Interviewer: The target is TsaE, a tRNA threonylcarbamoyladenosine biosynthesis protein from Legionellales: MRIKGYVDSEVAMMQLGAALTTCVSAGDQVFLIGGLGAGKTTLVRGFLRALGHKGTVNSPTYAMVETYNLAPFVCHHFDGYRIQNASEWLDMGIDDYVTEQAVCMIEWPQSGEAVLPSPHLRISIVVPDTAVGREVIIESDNTELNGWEQLQTCLS

The starting minibinder is: SAPIVAALPRALIAAQRSENLDPEEAQRELDRIIQAFEEDPGKDEPDDRAVFELLASLFRNFIEERAQ

Structure prediction before any mutation:
Amino acid sequence: MRIKGYVDSEVAMMQLGAALTTCVSAGDQVFLIGGLGAGKTTLVRGFLRALGHKGTVNSPTYAMVETYNLAPFVCHHFDGYRIQNASEWLDMGIDDYVTEQAVCMIEWPQSGEAVLPSPHLRISIVVPDTAVGREVIIESDNTELNGWEQLQTCLS
Amino acid sequence: SAPIVAALPRALIAAQRSENLDPEEAQRELDRIIQAFEEDPGKDEPDDRAVFELLASLFRNFIEERAQ
């Protein structure tokens, strides 16, 4: 399944992140693909806010992972920007975070795709030629995705 | 006690999984959550308000679709 649309502001990107809470379950992985400043971390912030997190949300570029103990699941937020290959993903202990009780939100997953689990959602965020807003592509191999209609309402 | 914003994803997920959703009961649950949010001192935090309003609209739309 694949949807493509447009997000016109930082607030709208946060709202898209919030809507993801209806589409993912414990044990799922979400890949976030896009350049620096595309909005990947803004989307993660909206997701975590919707689950009740009140603090700041920054990409864990140096720590590589930040864990949020939230209901209905634990969320691990990864940043693979500095991770160069699959061996380094394994060395950071990625297997310890991928559990049936957790959702993994993974920014910059590309160097780890050989060892990362298959994502439930792959979200690509692209700055359009106009430089205003963002083009968003959401893909899933699951043809019976719960909450898919809700994601479409967040895109124009 | 969980933050009030987090009640919406839980309620909507439960409603999506229900085979026998009662739209009137779901609307009452949504109304209770909305009232609780509007009574919360933090209701005017812009990020929380934006997230809450989106989730509430998704839940409302879901109820309307199930009511046909």

Designer: All structures and binding effects here come from computation, not measurement.

Interviewer: What's the binding verdict on the binder mutation D48M?

Designer: No real change is predicted, so the starting design remains the current lead. In the binder's third helix, D48 forms a salt bridge with target R49, while methionine rests against target R49 and K54. The new packing may offset the lost charge pair.

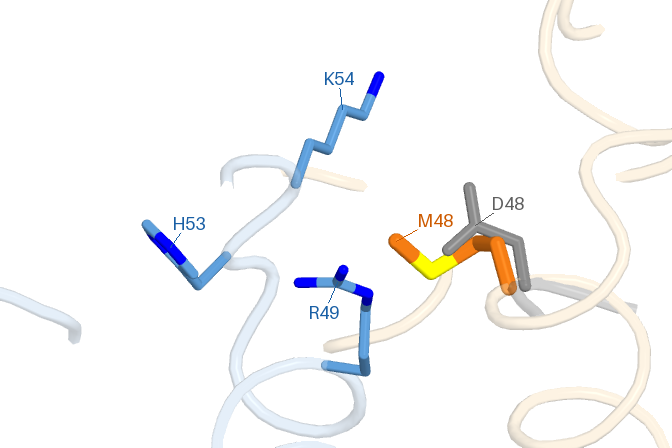
D48M beside target R49, H53 and K54, with the old side chain gray, the new one orange and target residues blue. Here and below, any dashes link polar atoms that lie close in one sampled model; the description keeps to bonds found in a majority of the models.

Interviewer: Would L12S/L58S help or hurt the interaction?

Designer: Hurt badly, by prediction. L12 in the first helix meets target T22, and L58 in the third meets target A19 and Q150. With two small, polar serines, no reliable binding arrangement emerges, probably because too much nonpolar surface is gone.

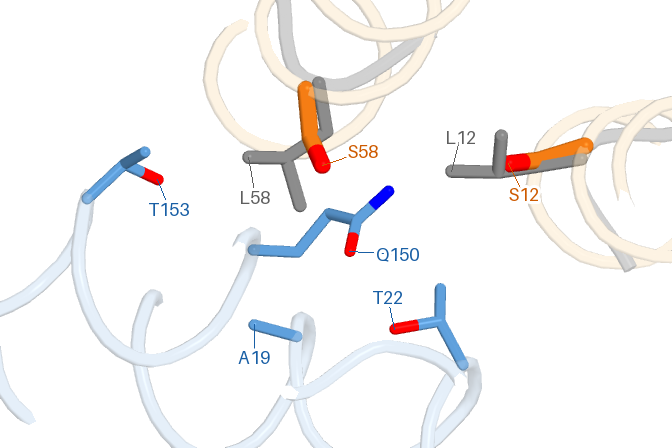
L12S/L58S overlaid on the lead's pose, with target A19, T22, Q150 and T153.

Interviewer: If I drop A6L/P9G, am I missing a better binder?

Designer: No, predicted binding declines sharply. In the first helix, A6 touches target L51 and P9 touches target T21. The variant cannot be placed with confidence. Leucine might crowd the site, or glycine might loosen the helix.

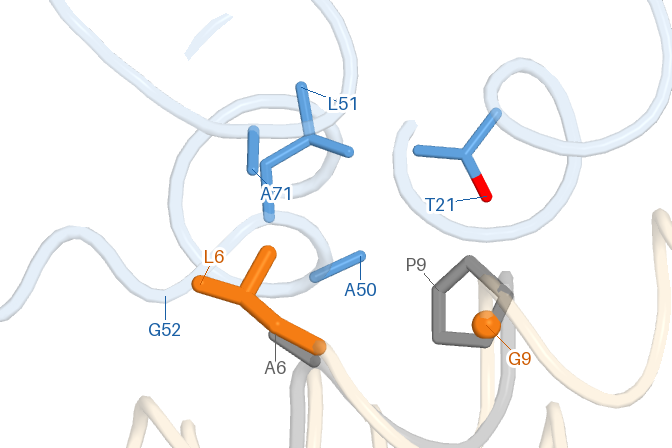
A6L/P9G overlaid on the lead's pose, near target T21, A50 and L51.

Interviewer: What's the verdict on P3G/L58F?

Designer: Much weaker predicted binding. Loop position 3 has no lasting contact either way. F58 keeps leucine's partners and adds target T22, but binder P9, L12 and L55 lose their packing, suggesting that the ring displaces its neighbors.

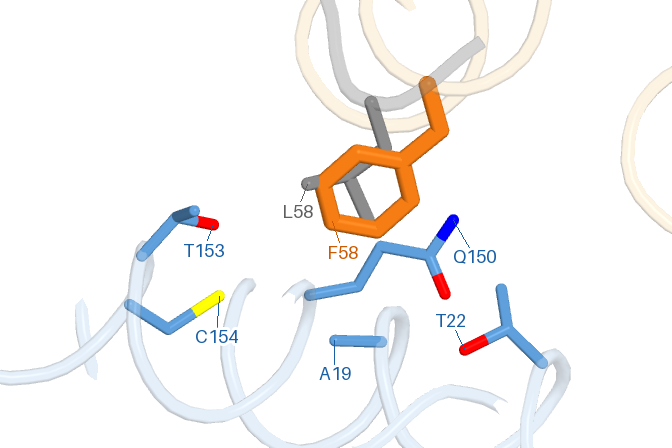
L58F among target A19, T22, Q150 and T153.

Interviewer: Does L55P/L58F help or hurt?

Designer: It's expected to hurt greatly. These third-helix leucines cover target A18, A19 and Q150, and the variant finds no dependable pose. Proline lacks the backbone NH that a helix needs, so it may add to any trouble from F58.

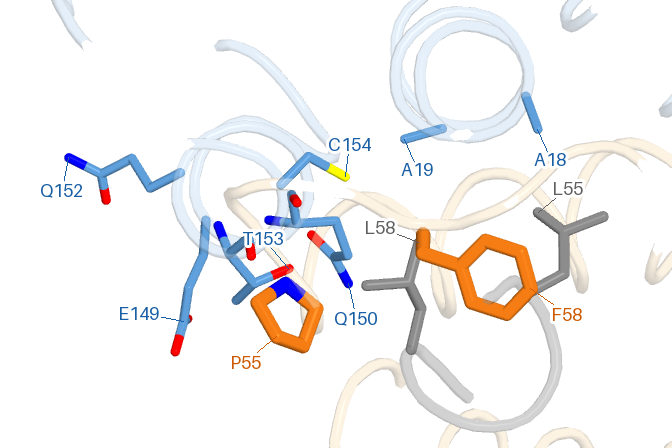
L55P/L58F overlaid on the lead's pose, with target A18, A19 and Q150.

Interviewer: Would skipping A50L mean missing a better binder?

Designer: No, modelled binding falls steeply. This third-helix position keeps its backbone hydrogen bond to target Q15, and leucine reaches target V11, but binder L55 leaves target A18. The added bulk may shift the helix.

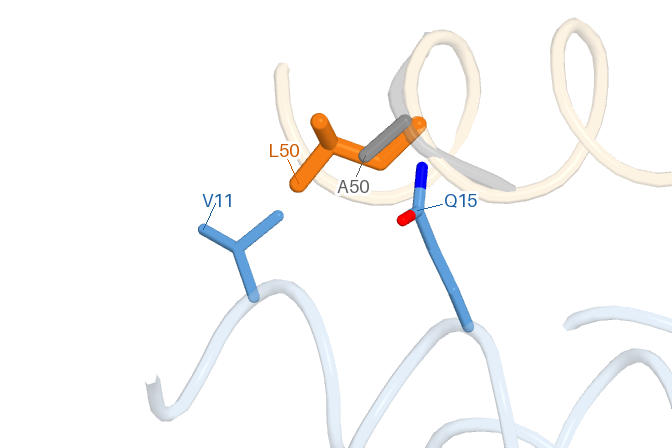
A50L beside target V11 and Q15.

Interviewer: How does binding fare with L54N/L55M?

Designer: It's predicted to be far weaker. L54, in the third helix, lies against target Q15, A19 and C154. Asparagine retains only Q15, adding a hydrogen bond to its backbone. M55 still meets target A18, but binder V5 and P9 lose contacts. Either mutation could be responsible.

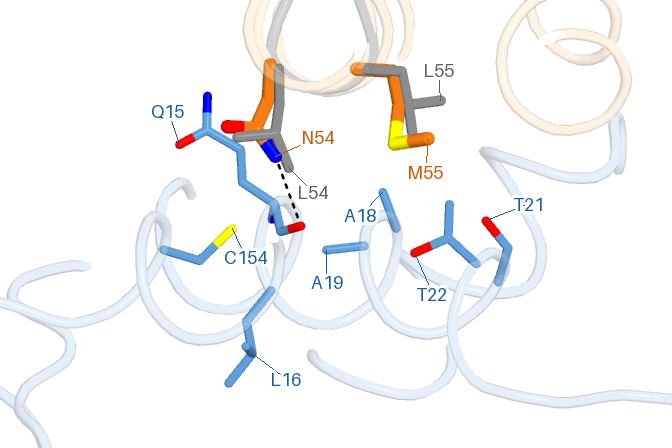
L54N/L55M with target Q15, A18, A19 and C154.

Interviewer: Would D47Y/D48Q help or hurt?

Designer: Hurt severely, according to the prediction. Both third-helix aspartates form salt bridges with target R49, and with neutral replacements the binder's placement becomes uncertain. Leaving that arginine without either acidic partner is a plausible cause.

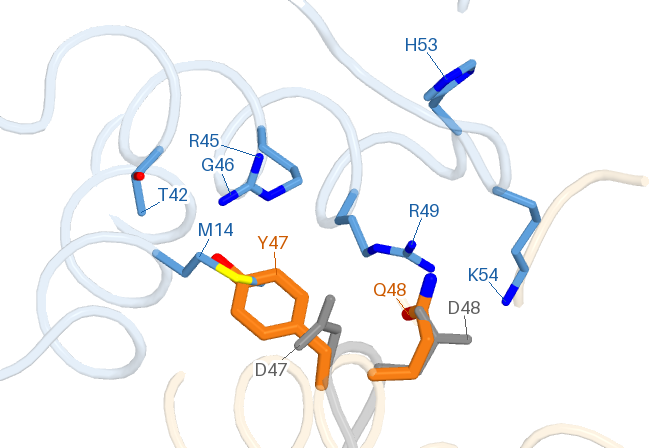
D47Y/D48Q overlaid on the lead's pose, near target M14, R49 and K54.

Interviewer: Do I lose a better binder by dropping A50F?

Designer: No, computed binding is much worse. Alanine sits close enough for a backbone hydrogen bond to target Q15, while phenylalanine yields no trustworthy pose. Together with A50L, that suggests there is little room here.

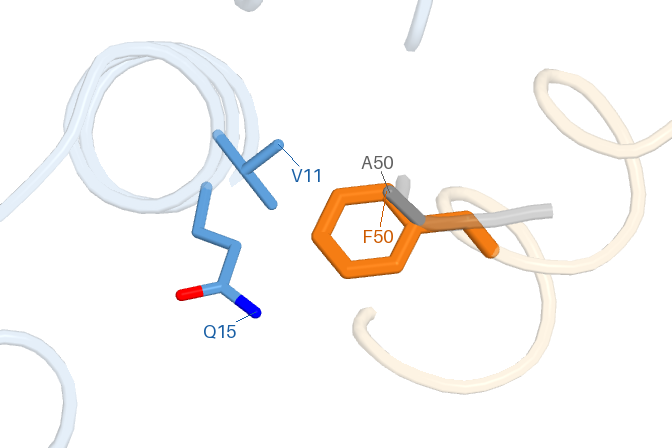
A50F beside target V11 and Q15.

Interviewer: What's the binding verdict on L54V?

Designer: Favorable: stronger predicted binding, making this the current lead. Valine keeps target Q15 but gives up leucine's contacts with target A19 and C154. A compact nonpolar side chain may let the helix sit better, though the contacts alone don't explain the gain.

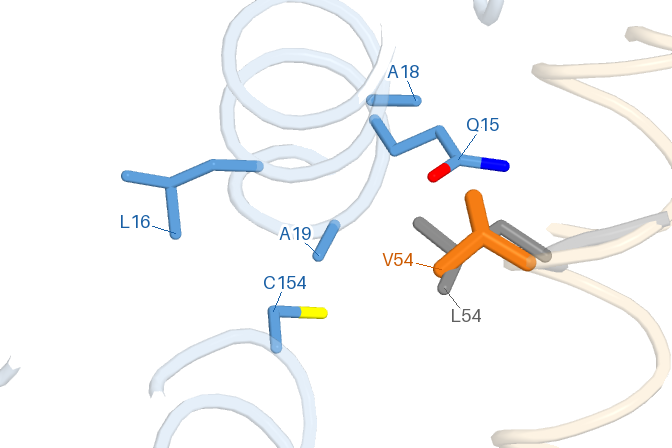
L54V with target Q15, A19 and C154.

Interviewer: Does adding L12F/N61R help or hurt?

Designer: It's predicted to help, and both join L54V in the current lead. F12 keeps target T22 and extends to Q150. In the third helix, N61 only grazes target Q150 and T153, and R61 only grazes T153. Binder Q16 gains a hydrogen bond to the target T22 backbone, and binder L58 reaches target T153. The ring's broader coverage may matter, but neither mutation appears alone.

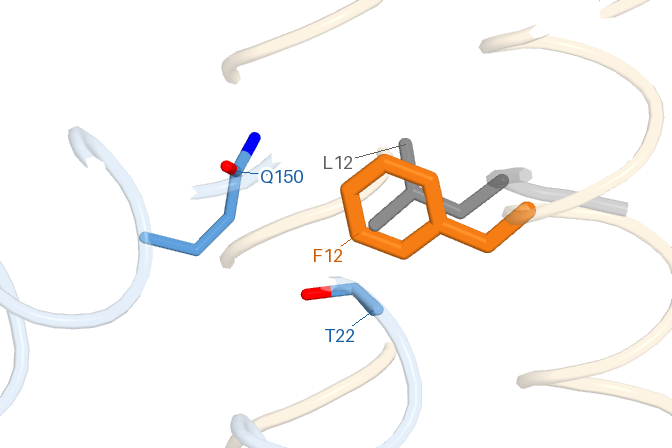
L12F beside target T22 and Q150.

Interviewer: Would leaving out P9R/L58T cost me a better binder?

Designer: No, expected binding drops a long way. P9 only brushes the target in this lead, whereas arginine hydrogen-bonds to the target T21 backbone and meets T21, L51 and P72. However, threonine at 58 loses target A19 and T153, and binder A6, Q16 and R17 lose contacts. Those losses apparently outweigh the gains.

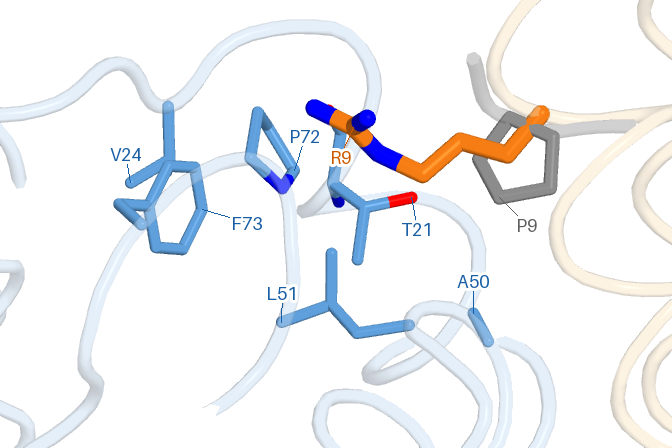
P9R among target T21, L51 and P72.

Interviewer: What's the verdict on A50E/L58E?

Designer: Far weaker modelled binding, with no convincing pose. Binder A50 sits against target Q15, and L58 against target A19, Q150 and T153. Burying charged glutamates in these close-packed sites is probably costly.

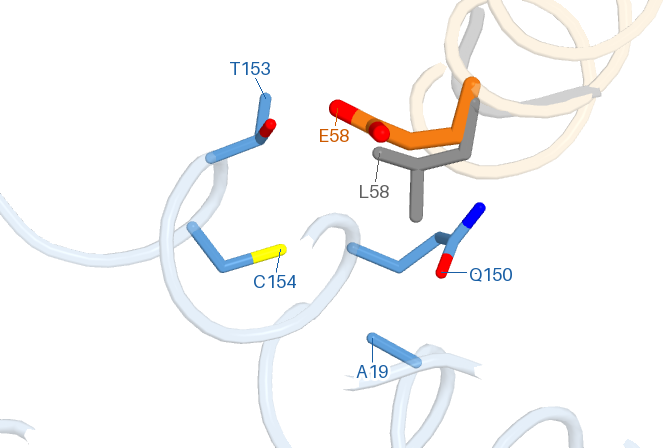
L58E overlaid on the lead's pose, with target A19, Q150 and T153.

Interviewer: Would A6R/L55M help or hurt?

Designer: Hurt, by prediction. R6 keeps target L51 and adds G52, while M55 meets target A18 just as leucine does. Other contacts are gained too, so the interface offers no clear explanation.

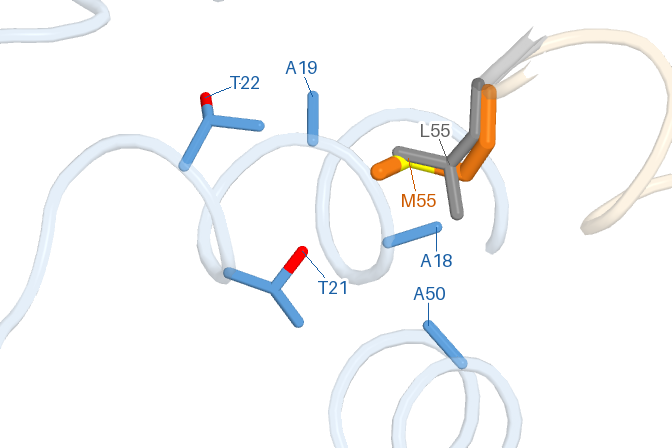
L55M near target A18, A19 and T22.

Interviewer: If I set R17D aside, am I missing a better binder?

Designer: No, it's predicted to bind about the same, so the current lead stands. This first-helix position loses its hydrogen bond to target S25 and just skims target N146. Binder R66 gains a salt bridge with target E149, which may compensate.

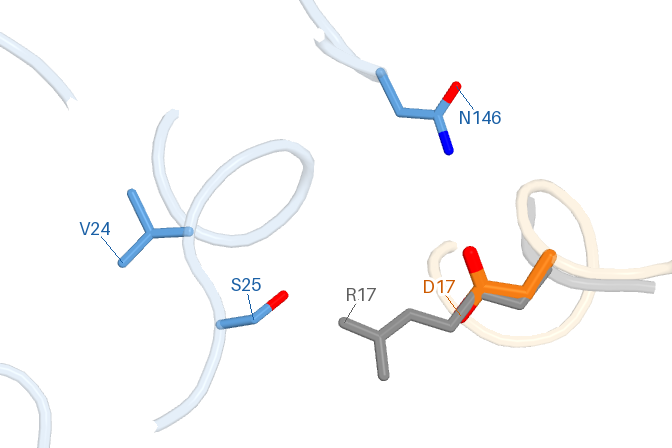
R17D with target V24, S25 and N146.

Interviewer: How does binding fare with E45D/D48F?

Designer: It's predicted to strengthen, and both mutations enter the current lead. Loop position 45 makes no stable contact before or after. F48 trades the salt bridge for packing along target R49, G52, H53 and K54, while binder D47 picks up a salt bridge to R49. The ring covers more of this target loop than methionine does, a likely benefit, though E45D may contribute.

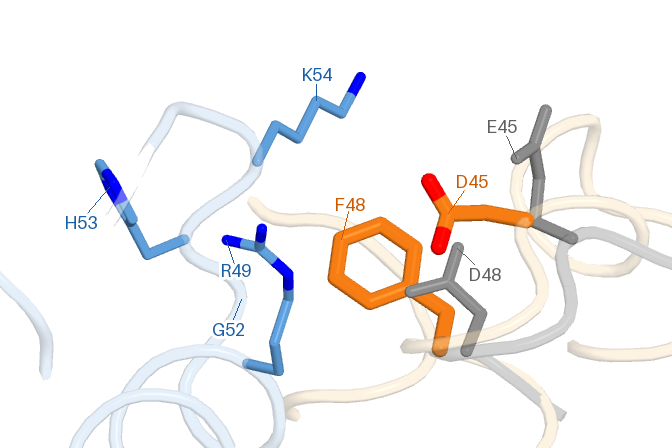
E45D/D48F with target R49, G52, H53 and K54.

Interviewer: Does D47M help or hurt?

Designer: It hurts predicted binding. Methionine keeps target M14 but loses both the packing and the salt bridge with target R49, and binder V51 leaves target G46. As a single mutation, it suggests that the negative charge matters here.

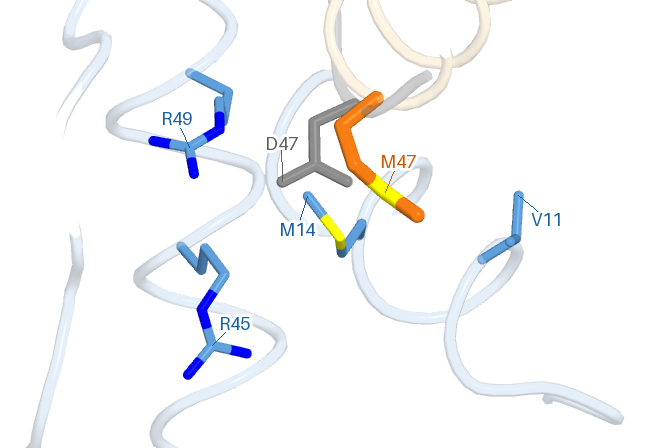
D47M near target M14, R45 and R49.

Interviewer: Would dropping A6F/F48Y mean missing a better binder?

Designer: No, computed binding declines greatly. F6 extends beyond target L51 to A71 and P72. Y48 hydrogen-bonds to the backbone of target H53 and K54 but no longer lies against G52 and H53, and binder D47 and V51 lose some packing. Either the bulk at 6 or the new hydroxyl could disturb the fit.

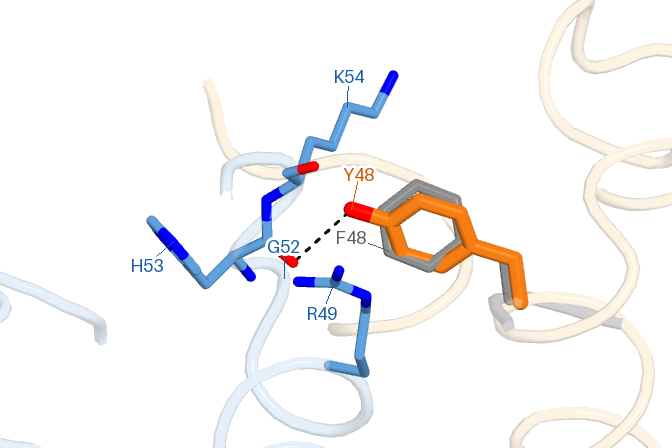
F48Y beside target R49, G52, H53 and K54.

Interviewer: What's the binding verdict on V54I/L55F?

Designer: Unfavorable: weaker predicted binding. I54 adds target C154 to Q15, and F55 adds target A19 and T22 to A18. But binder Q16 and R17 lose hydrogen bonds to target T22 and S25, and F48 leaves target G52. Extra bulk in the middle may lift the edges.

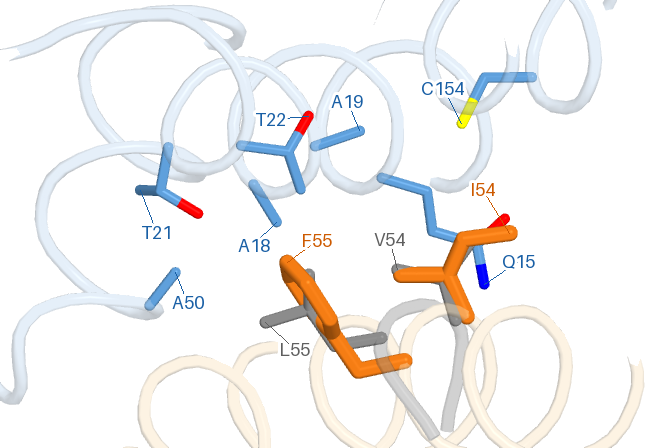
V54I/L55F with target Q15, A18, A19, T22 and C154.

Interviewer: Which design comes out best overall?

Designer: The one carrying L12F/E45D/D48F/L54V/N61R. It has a confidently modelled interface and is predicted to bind far better than the start: SAPIVAALPRAFIAAQRSENLDPEEAQRELDRIIQAFEEDPGKDDPDFRAVFEVLASLFRRFIEERAQ

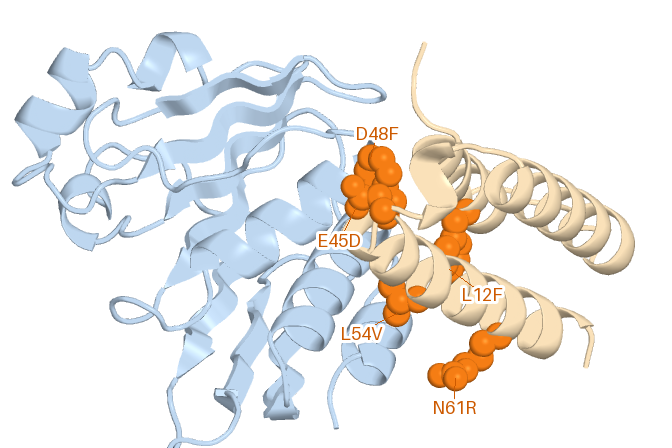
The final complex, with the target pale blue, the binder pale orange and the mutated side chains as orange spheres.

Interviewer: So what does this target want from a binder?

Designer: The predictions favor a compact nonpolar center on the third helix: small A50 and V54 against target Q15, V51 and L55 against target A18, and L58 against target A19, Q150 and T153. Around it they favor aromatic rings, with F12 spanning target T22 and Q150 and F48 along target R49 to K54, although each arrives with a second mutation. They also favor an acid at 47 to pair with target R49. The best design keeps small A6 against target L51 and polar Q16 at the target T22 backbone.

They argue against bulk at 50 and against removing the acid at 47. Less directly, from paired mutations, they discourage large residues at 6, proline or larger side chains at 55, and polar or aromatic replacements at 58. Extra contacts at one position often come with losses elsewhere, so judge each mutation by the whole interface.